Student: The target is a bacterial putative zinc-finger domain-containing protein.

Target sequence: MFICKDLVENMMDYIDNELDMKTLEELEKHTSECPECRAFVDTYKRMLELTGKLKDRSFVTPEIRERLKALLKSKIKPC

Starting antibody Fv: VH: QVQLVQSGAEVKKPGASVKVSCKAFGYTFTNYAIHWVRQAPGQGLEWVGWIYPKNGETNYAQKFQGRVTMTRDTSISTAYMELSRLRSDDTAVYYCAREKGFLTPGGIWGQGTMVTVSS VL: DIQMTQSPSSVSASVGDRVTIACRASESVSHFLNWYQQRPGKAPQLLIYAASRLQSGVPSRFSGSGSGTDFTLTINSLQPEDFATYYCQQYLSDPYTFGGGTKLEIK

Predicted structure:
């Protein structure tokens, strides 16, 4: 059974494009069934967009990016 | 079979509105967003927006804000796109496309609906 | 808006050729990029998603590569059914913009 905790744990591999096909298919099914999981994925995409726009600025360090990701993870409700 | 079937071609005058339908088959309609994409004759593809049928949430390209409305009827598994105050440069084929999943667009496409706007 | 620039706008090639089509984003889109094939008079069909993942049912002669701003679609050993127009689309940020297309024609 794939749950919201599994989404959070696999999000980094998704962002790095490292998920195997079976895990990706399971994630896609779970996110399609769960509005909160869809919202979480959209928030991660927004974070990537913002950090990409700031890539030439020294204010957003890898440490700050990891802290932002951890904060977003803490906001996910269990399914 | 997963399939999207769209309504037939429309001919409209400038200033009118058009409403295109997109009926879904072969999957749980409420679980996947429907995107709308248009293509003017001989031109490329242009994203219009999406609707998530479970809750009716929409997201429109800013170019279409104020003129486009996307709705759905979950009882008949059908999504709609209405475009108002039509202009000649709205002449295009309008496609609906179901997301693949994980917010990936364009997994399954309808056949397209030609909308012609002429005086 | 993130602008997607495809090159070339058209290419002539023969059956059996290897063809490479480029797509460049004005800002990083990470790996959130699709490639579509559109045959004349038909709806687009998904070929590649997430920059490099092959859609189910698509022949293995199609491959995608790249991340960030620079992406490539490669067709190895071109077949008669591959003569079509190809589009990239970014889906990191709305509006989910398409490239201008690359028309692949038989030489």
């Amino acid at each position: 059974m794939f749950i919201c905790k599994d989404l959070v744990e696999n999000m980094m591999d998704y962002i790095d494009n490292e998920l195997d096909m079976k895990t990706l298919e399971e994630l896609e099914k779970h996110t399609s069934e769960c509005p909160e999981c869809r919202a979480f994925v959209d928030t991660y995409k927004r974070m990537l967009e913002l950090t990409g726009k700031l890539k030439d600025r020294s204010f957003v360090t890898p440490e700050i990016r990891e802290r932002l990701k951890a904060l977003l993870k803490s906001k996910i409700k269990p399914c | 079979q997963v399939q999207l079937v769209q309504s037939g071609a429309e001919v409209k005058k400038p200033g009118a509105s058009v409403k295109v339908s997109c009926k879904a088959f072969g999957y749980t309609f409420t679980n996947y967003a429907i995107h709308w994409v248009r293509q003017a004759p001989g031109q490329g593809l242009e994203w219009v927006g999406w609707i998530y049928p479970k809750n009716g949430e929409t997201n429109y390209a800013q170019k279409f804000q104020g003129r486009v409305t996307m709705t759905r009827d979950t009882s008949i598994s059908t999504a709609y796109m209405e475009l108002s105050r039509l202009r000649s440069d709205d002449t295009a084929v309008y496609y609906c496309a179901r997301e693949k999943g994980f917010l990936t667009p364009g997994g399954i496409w309808g056949q397209g609906t030609m909308v012609t706007v002429s005086s | 808006d993130i602008q997607m620039t495809q090159s070339p706008s058209s290419v002539s090639a023969s059956v059996g050729d290897r063809v490479t089509i480029a797509c460049r984003a004005s800002e990083s889109v990470s790996h959130f990029l699709n490639w579509y094939q559109q045959r004349p008079g038909k709806a687009p069909q998904l070929l590649i998603y997430a920059a490099s993942r092959l859609q189910s049912g698509v022949p293995s002669r199609f491959s995608g590569s790249g991340s960030g701003t620079d992406f490539t679609l490669t067709i190895n050993s071109l077949q008669p059914e591959d003569f079509a127009t190809y589009y990239c689309q970014q889906y990191l940020s709305d509006p989910y913009t398409f490239g201008g297309g690359t028309k692949l024609e038989i030489k």

Every structure and binding verdict here comes from a prediction, not a measurement.

Numbering each chain sequentially, heavy-chain N31 in CDR-H1 rests against target E33. How would N to S at position 31 change the interaction?

Tutor: It likely wouldn't change it, by prediction. Serine touches target S32 instead, apparently an even trade. The starting design remains our reference, the best so far.

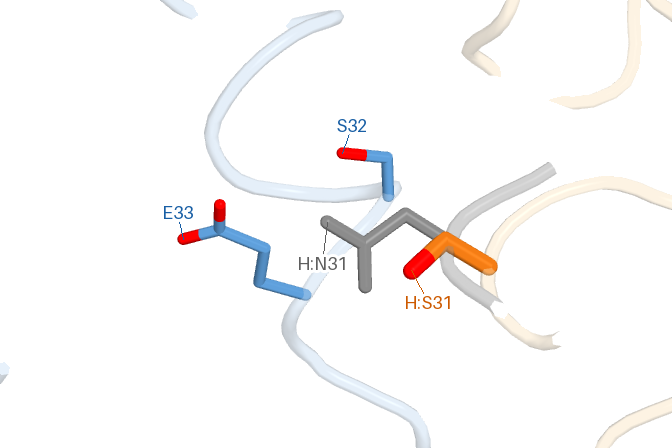
Heavy-chain N to S at position 31, with the old side chain gray, the new one orange, and target S32 and E33 blue. These views use one predicted model apiece and draw its polar contacts as dashes; a bond that most other predictions lack is treated as absent in the text.

Student: Heavy-chain K54 in CDR-H2 lies against target P35. Would you expect K to V at position 54 to loosen the binder's hold?

Tutor: Yes, the predicted hold loosens. Valine may be too short to reach the proline, but there is no reliable structure to check that against.

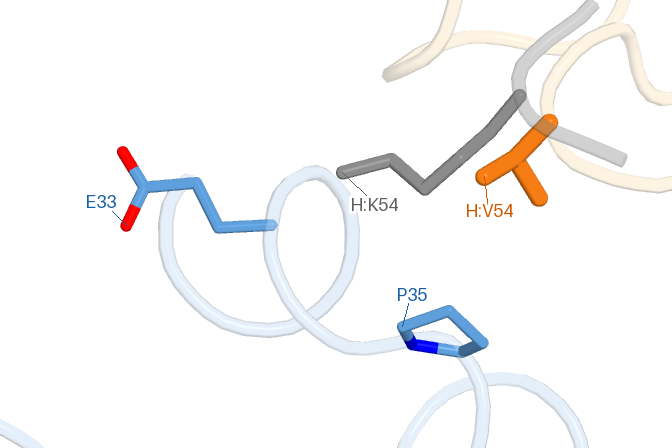
Heavy-chain K to V at position 54, with target E33 and P35.

Student: Heavy-chain E99 in CDR-H3 forms a salt bridge with target R38. In what direction, if any, would E to Q at position 99 move binding?

Tutor: Downward, as computed. The geometry is uncertain, but glutamine keeps the size and drops the charge, which suggests the salt bridge matters.

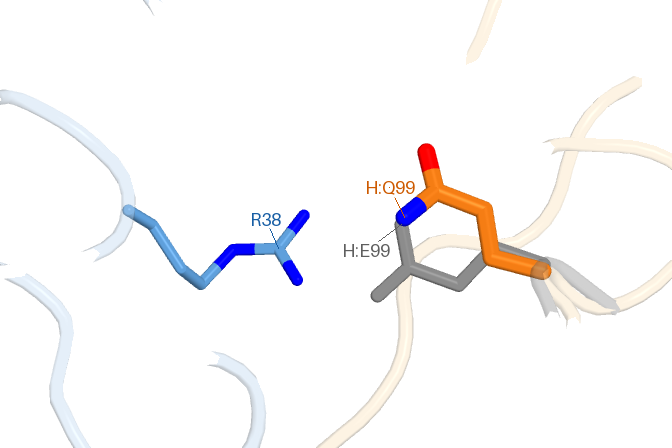
Heavy-chain E to Q at position 99, overlaid on the reference pose, with target R38.

Student: Heavy-chain A33 in CDR-H1 only grazes that arginine. Is the design with A to E at position 33 a stronger binder than the reference?

Tutor: No, it is predicted to be weaker, and its placement is unresolved. Perhaps another acid crowds or repels heavy-chain E99, which already pairs with target R38.

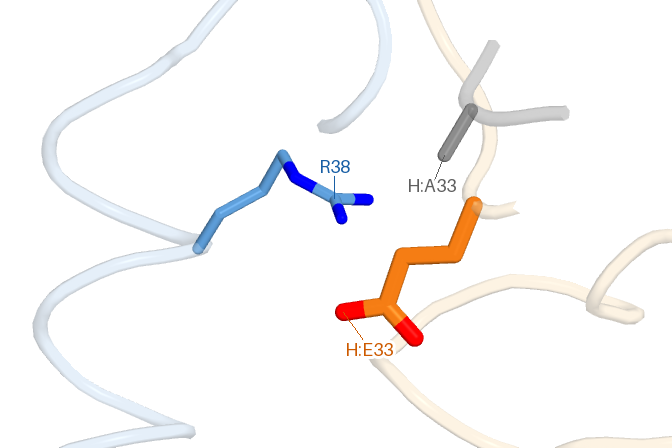
Heavy-chain A to E at position 33, with target R38.

Student: Light-chain L92 in CDR-L3 nestles against target K45, L48 and E49. Does L to E at position 92 make the binder stickier?

Tutor: No, less sticky in the prediction, with no dependable picture of its contacts. Glutamate probably gives up nonpolar packing while bringing a like charge near target E49.

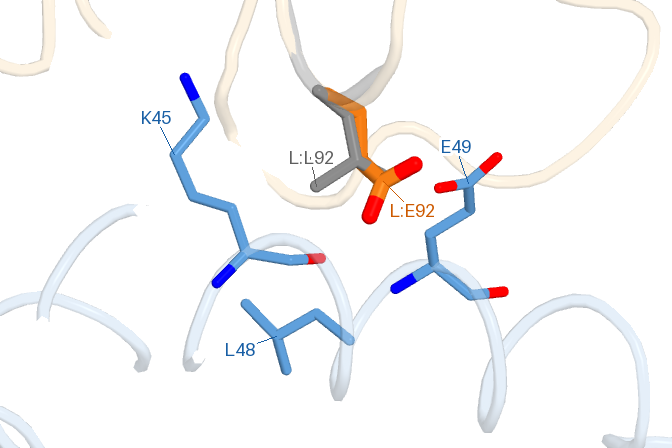
Light-chain L to E at position 92, overlaid on the reference pose, with target K45, L48 and E49.

Student: The backbone of light-chain A50 in CDR-L2 hydrogen-bonds to target N17. Does A to T at position 50 enhance binding?

Tutor: No, computed binding is essentially unaltered, so alanine stays. Threonine keeps the bond, which needs no particular side chain, and touches target Y14 without evident benefit.

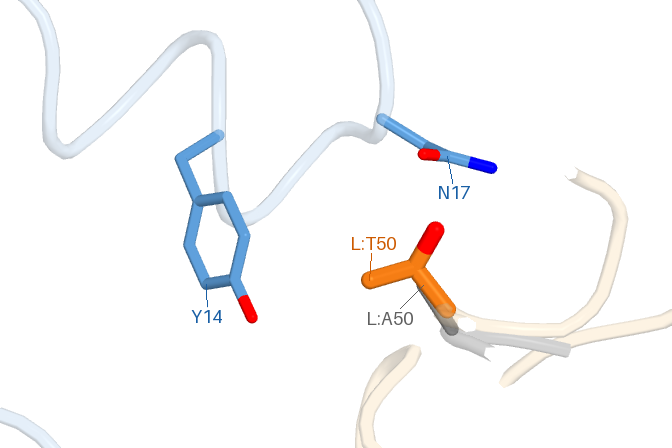
Light-chain A to T at position 50, with target Y14 and N17.

Student: Light-chain F32 in CDR-L1 sits against target Y14, K45 and L48. How would F to V at position 32 change the interaction?

Tutor: It would be expected to weaken it. No trustworthy arrangement emerges, but valine is probably too small to span those residues as the ring does.

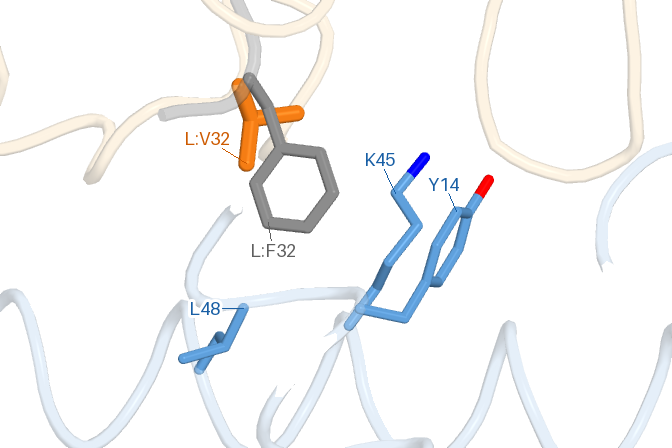
Light-chain F to V at position 32, with target Y14, K45 and L48.

Student: Light-chain S30 in CDR-L1 hardly reaches target I15 and L48. Would you expect S to Y at position 30 to loosen the hold?

Tutor: No, the modelled hold tightens, and this design becomes the reference. Tyrosine packs against both residues and hydrogen-bonds to the backbone of target L48, so covering this nonpolar patch likely helps. Light-chain E27 also gains a salt bridge with target K53, though it comes near the like charge of target E49.

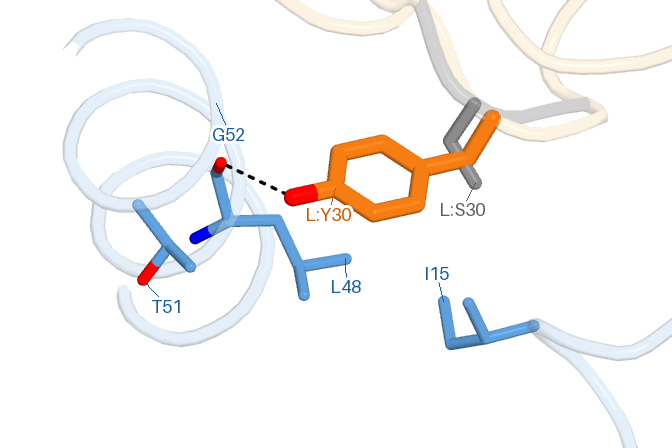
Light-chain S to Y at position 30, with target I15, L48, T51 and G52.

Student: Light-chain F32 now touches target Y14, I15, K45 and L48. Which way, if any, would F to Y at position 32 move binding?

Tutor: Downward, by prediction. The ring keeps target K45 and L48 but loses Y14 and I15, and heavy-chain Y52 and K54 come off target P35. Given the valine result, this site seems to suit a large side chain with no polar tip.

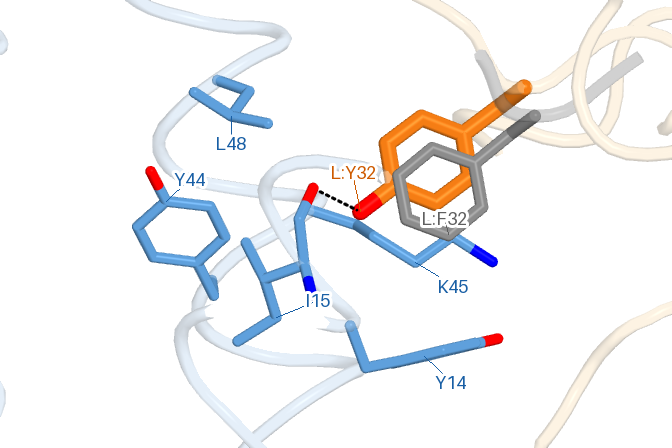
Light-chain F to Y at position 32, with target Y14, I15, Y44, K45 and L48.

Student: Light-chain Y49, in the framework, skims target M21, L24 and E28. Does Y to N at position 49 give a stronger binder than the reference?

Tutor: No, an equivalent one as modelled, so tyrosine stays. Asparagine only brushes target E28, while other contacts come and go. The ring's glancing contacts probably contribute little.

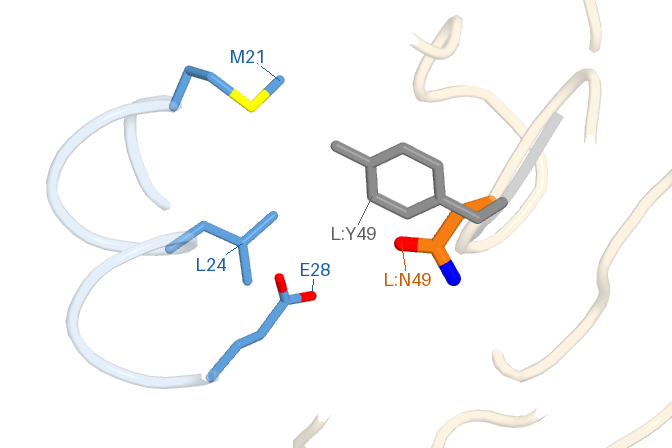
Light-chain Y to N at position 49, with target M21, L24 and E28.

Student: Heavy-chain G101 in CDR-H3 has only faint contact with target E28 and S32. Does G to V at position 101 make the binder stickier?

Tutor: No, it is computed to be less sticky. Valine meets target E28, but light-chain E27 and L92 lose their packing against target K53 and L48, respectively. Bulk or stiffness in this loop may shift how the antibody sits.

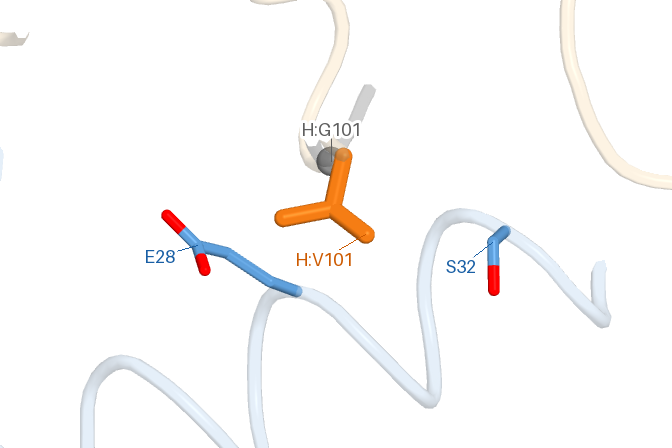
Heavy-chain G to V at position 101, with target E28 and S32.

Student: Light-chain D94 in CDR-L3 has no lasting contact with the target. Does D to Y at position 94 enhance binding?

Tutor: Yes, it enhances predicted binding, and the replacement is carried forward. Tyrosine hydrogen-bonds to target D42 and lies against target R46, which also bonds to the backbone of light-chain L92. Trading an acid for a hydrogen-bond donor near target D42 plausibly helps, even though light-chain E27 loses its salt bridge and light-chain Y30 leaves target I15.

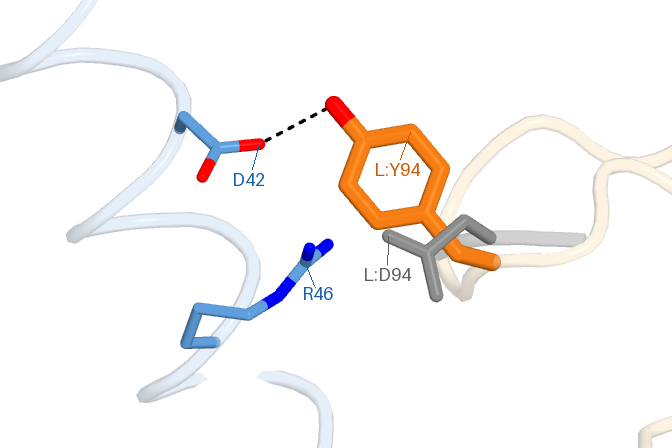
Light-chain D to Y at position 94, with target D42 and R46.

Student: Heavy-chain Y52 in CDR-H2 hydrogen-bonds to the backbone of target S32 and leans on target P35 and R38. How would Y to D at position 52 change the interaction?

Tutor: It would weaken it, according to the prediction. Aspartate forms a salt bridge with target R38, but that apparently cannot repay the lost ring packing and hydrogen bond.

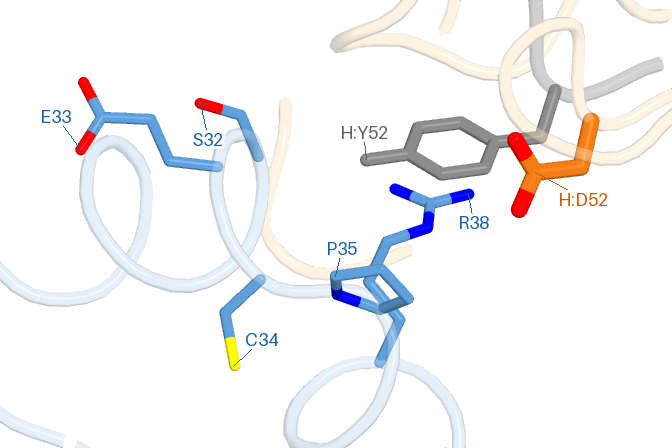
Heavy-chain Y to D at position 52, with target S32, E33, C34, P35 and R38.

Student: Light-chain Y91 in CDR-L3 hydrogen-bonds through its backbone to target K45. Would you expect Y to D at position 91 to loosen the hold?

Tutor: No, the computed hold is about unchanged, and the reference stands. The backbone bond survives, while heavy-chain F102 moves from target L7, Y14 and L27 toward S32, R38 and D42. Those changes may cancel out.

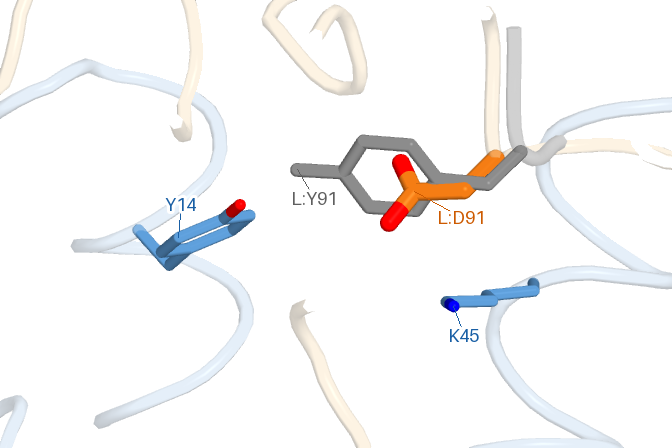
Light-chain Y to D at position 91, with target Y14 and K45.

Student: Light-chain L92 now touches target K45 and E49, and its backbone bonds to target R46. In what direction, if any, would L to S at position 92 move binding?

Tutor: Downward, as modelled. Serine scarcely reaches target K45, light-chain F32 loses target L48, and light-chain S93 loses its hydrogen bond to target E49. As with glutamate, leucine's nonpolar bulk seems to be missed.

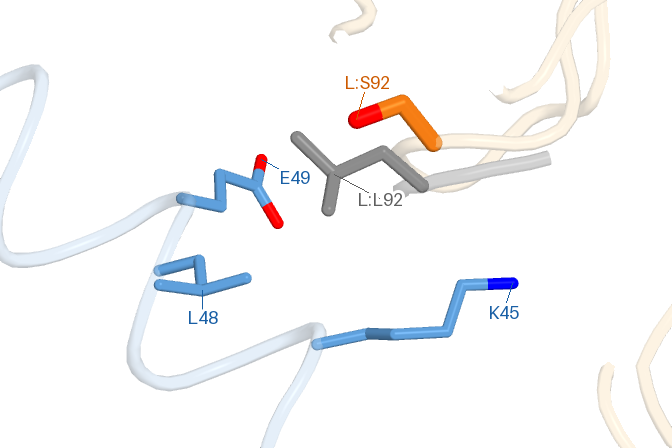
Light-chain L to S at position 92, with target K45, L48 and E49.

Student: Light-chain H31 in CDR-L1 hydrogen-bonds to the backbones of target Y14 and I15, and touches both along with N17. Is the design with H to S at position 31 a stronger binder than the reference?

Tutor: Yes, it is predicted to be stronger, and it becomes the reference. Serine keeps only the bond and packing with target I15, but light-chain F32 gains target M11, light-chain Y91 hydrogen-bonds to target Y14, and heavy-chain K100 settles against target E28. The smaller residue may let others fit better.

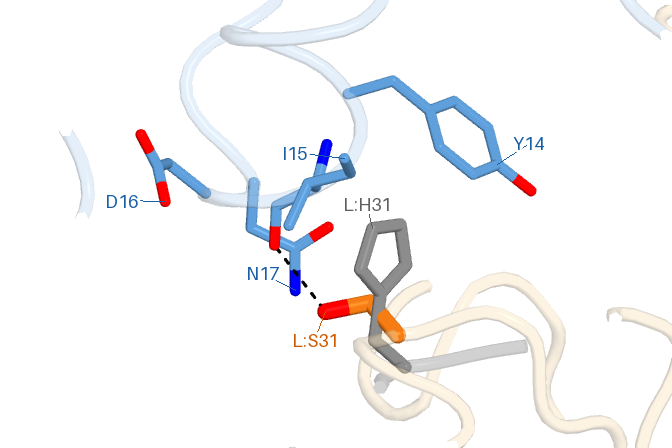
Light-chain H to S at position 31, with target Y14, I15, D16 and N17.

Student: Light-chain Y91 now has that bond to target Y14, plus its backbone bond to target K45. Does Y to S at position 91 make the binder stickier?

Tutor: Yes, stickier by prediction, so the replacement is kept. Serine retains just the backbone bond. The backbones of heavy-chain G101 and F102 now hydrogen-bond to target E28, which loses its salt bridge with heavy-chain K100. A small neutral residue may give CDR-H3 room to resettle. Aspartate's lack of benefit could reflect its charge or the earlier reference it is placed in.

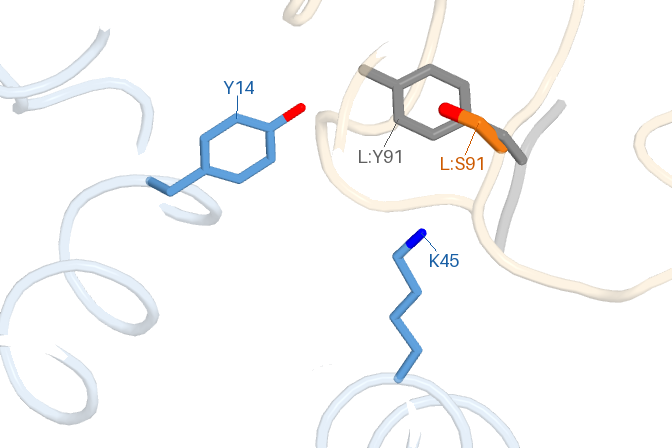
Light-chain Y to S at position 91, with target Y14 and K45.

Student: Which design is best overall?

Tutor: This last one, whose predicted binding is far better than the start's, with a confidently modelled interface. Its replacements are all light-chain: S to Y at position 30, H to S at position 31, Y to S at position 91 and D to Y at position 94.

Its sequence: VH: QVQLVQSGAEVKKPGASVKVSCKAFGYTFTNYAIHWVRQAPGQGLEWVGWIYPKNGETNYAQKFQGRVTMTRDTSISTAYMELSRLRSDDTAVYYCAREKGFLTPGGIWGQGTMVTVSS VL: DIQMTQSPSSVSASVGDRVTIACRASESVYSFLNWYQQRPGKAPQLLIYAASRLQSGVPSRFSGSGSGTDFTLTINSLQPEDFATYYCQQSLSYPYTFGGGTKLEIK

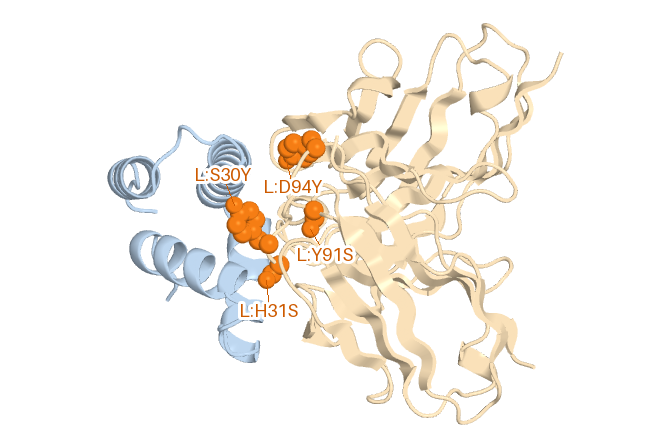
The whole final complex, with the target pale blue, the binder pale orange, and side chains that differ from the start as orange spheres.

Student: What does this target want from a binder?

Tutor: At light-chain positions, the predictions favor tyrosine at 30 over target I15 and L48, and tyrosine at 94 beside target D42 and R46. They favor nonpolar phenylalanine at 32 and leucine at 92 against the target helix bearing K45 and L48, with small serines at 31 and 91.

At heavy-chain positions, they favor an acid at 99 for target R38, tyrosine at 52 and lysine at 54 around target P35, and glycine at 101. Heavy-chain F102 and L103 are never varied, but both supply nonpolar packing: in the best design, the first meets target T31, R38, V41 and D42, and the second target M11, Y14, L27 and E28.

The predictions argue against shrinking light-chain F32 or giving it a hydroxyl, and against a polar residue at light-chain 92. They also disfavor acids at heavy-chain 33 or 52, valine at heavy-chain 54 or 101, and removing the charge at heavy-chain 99.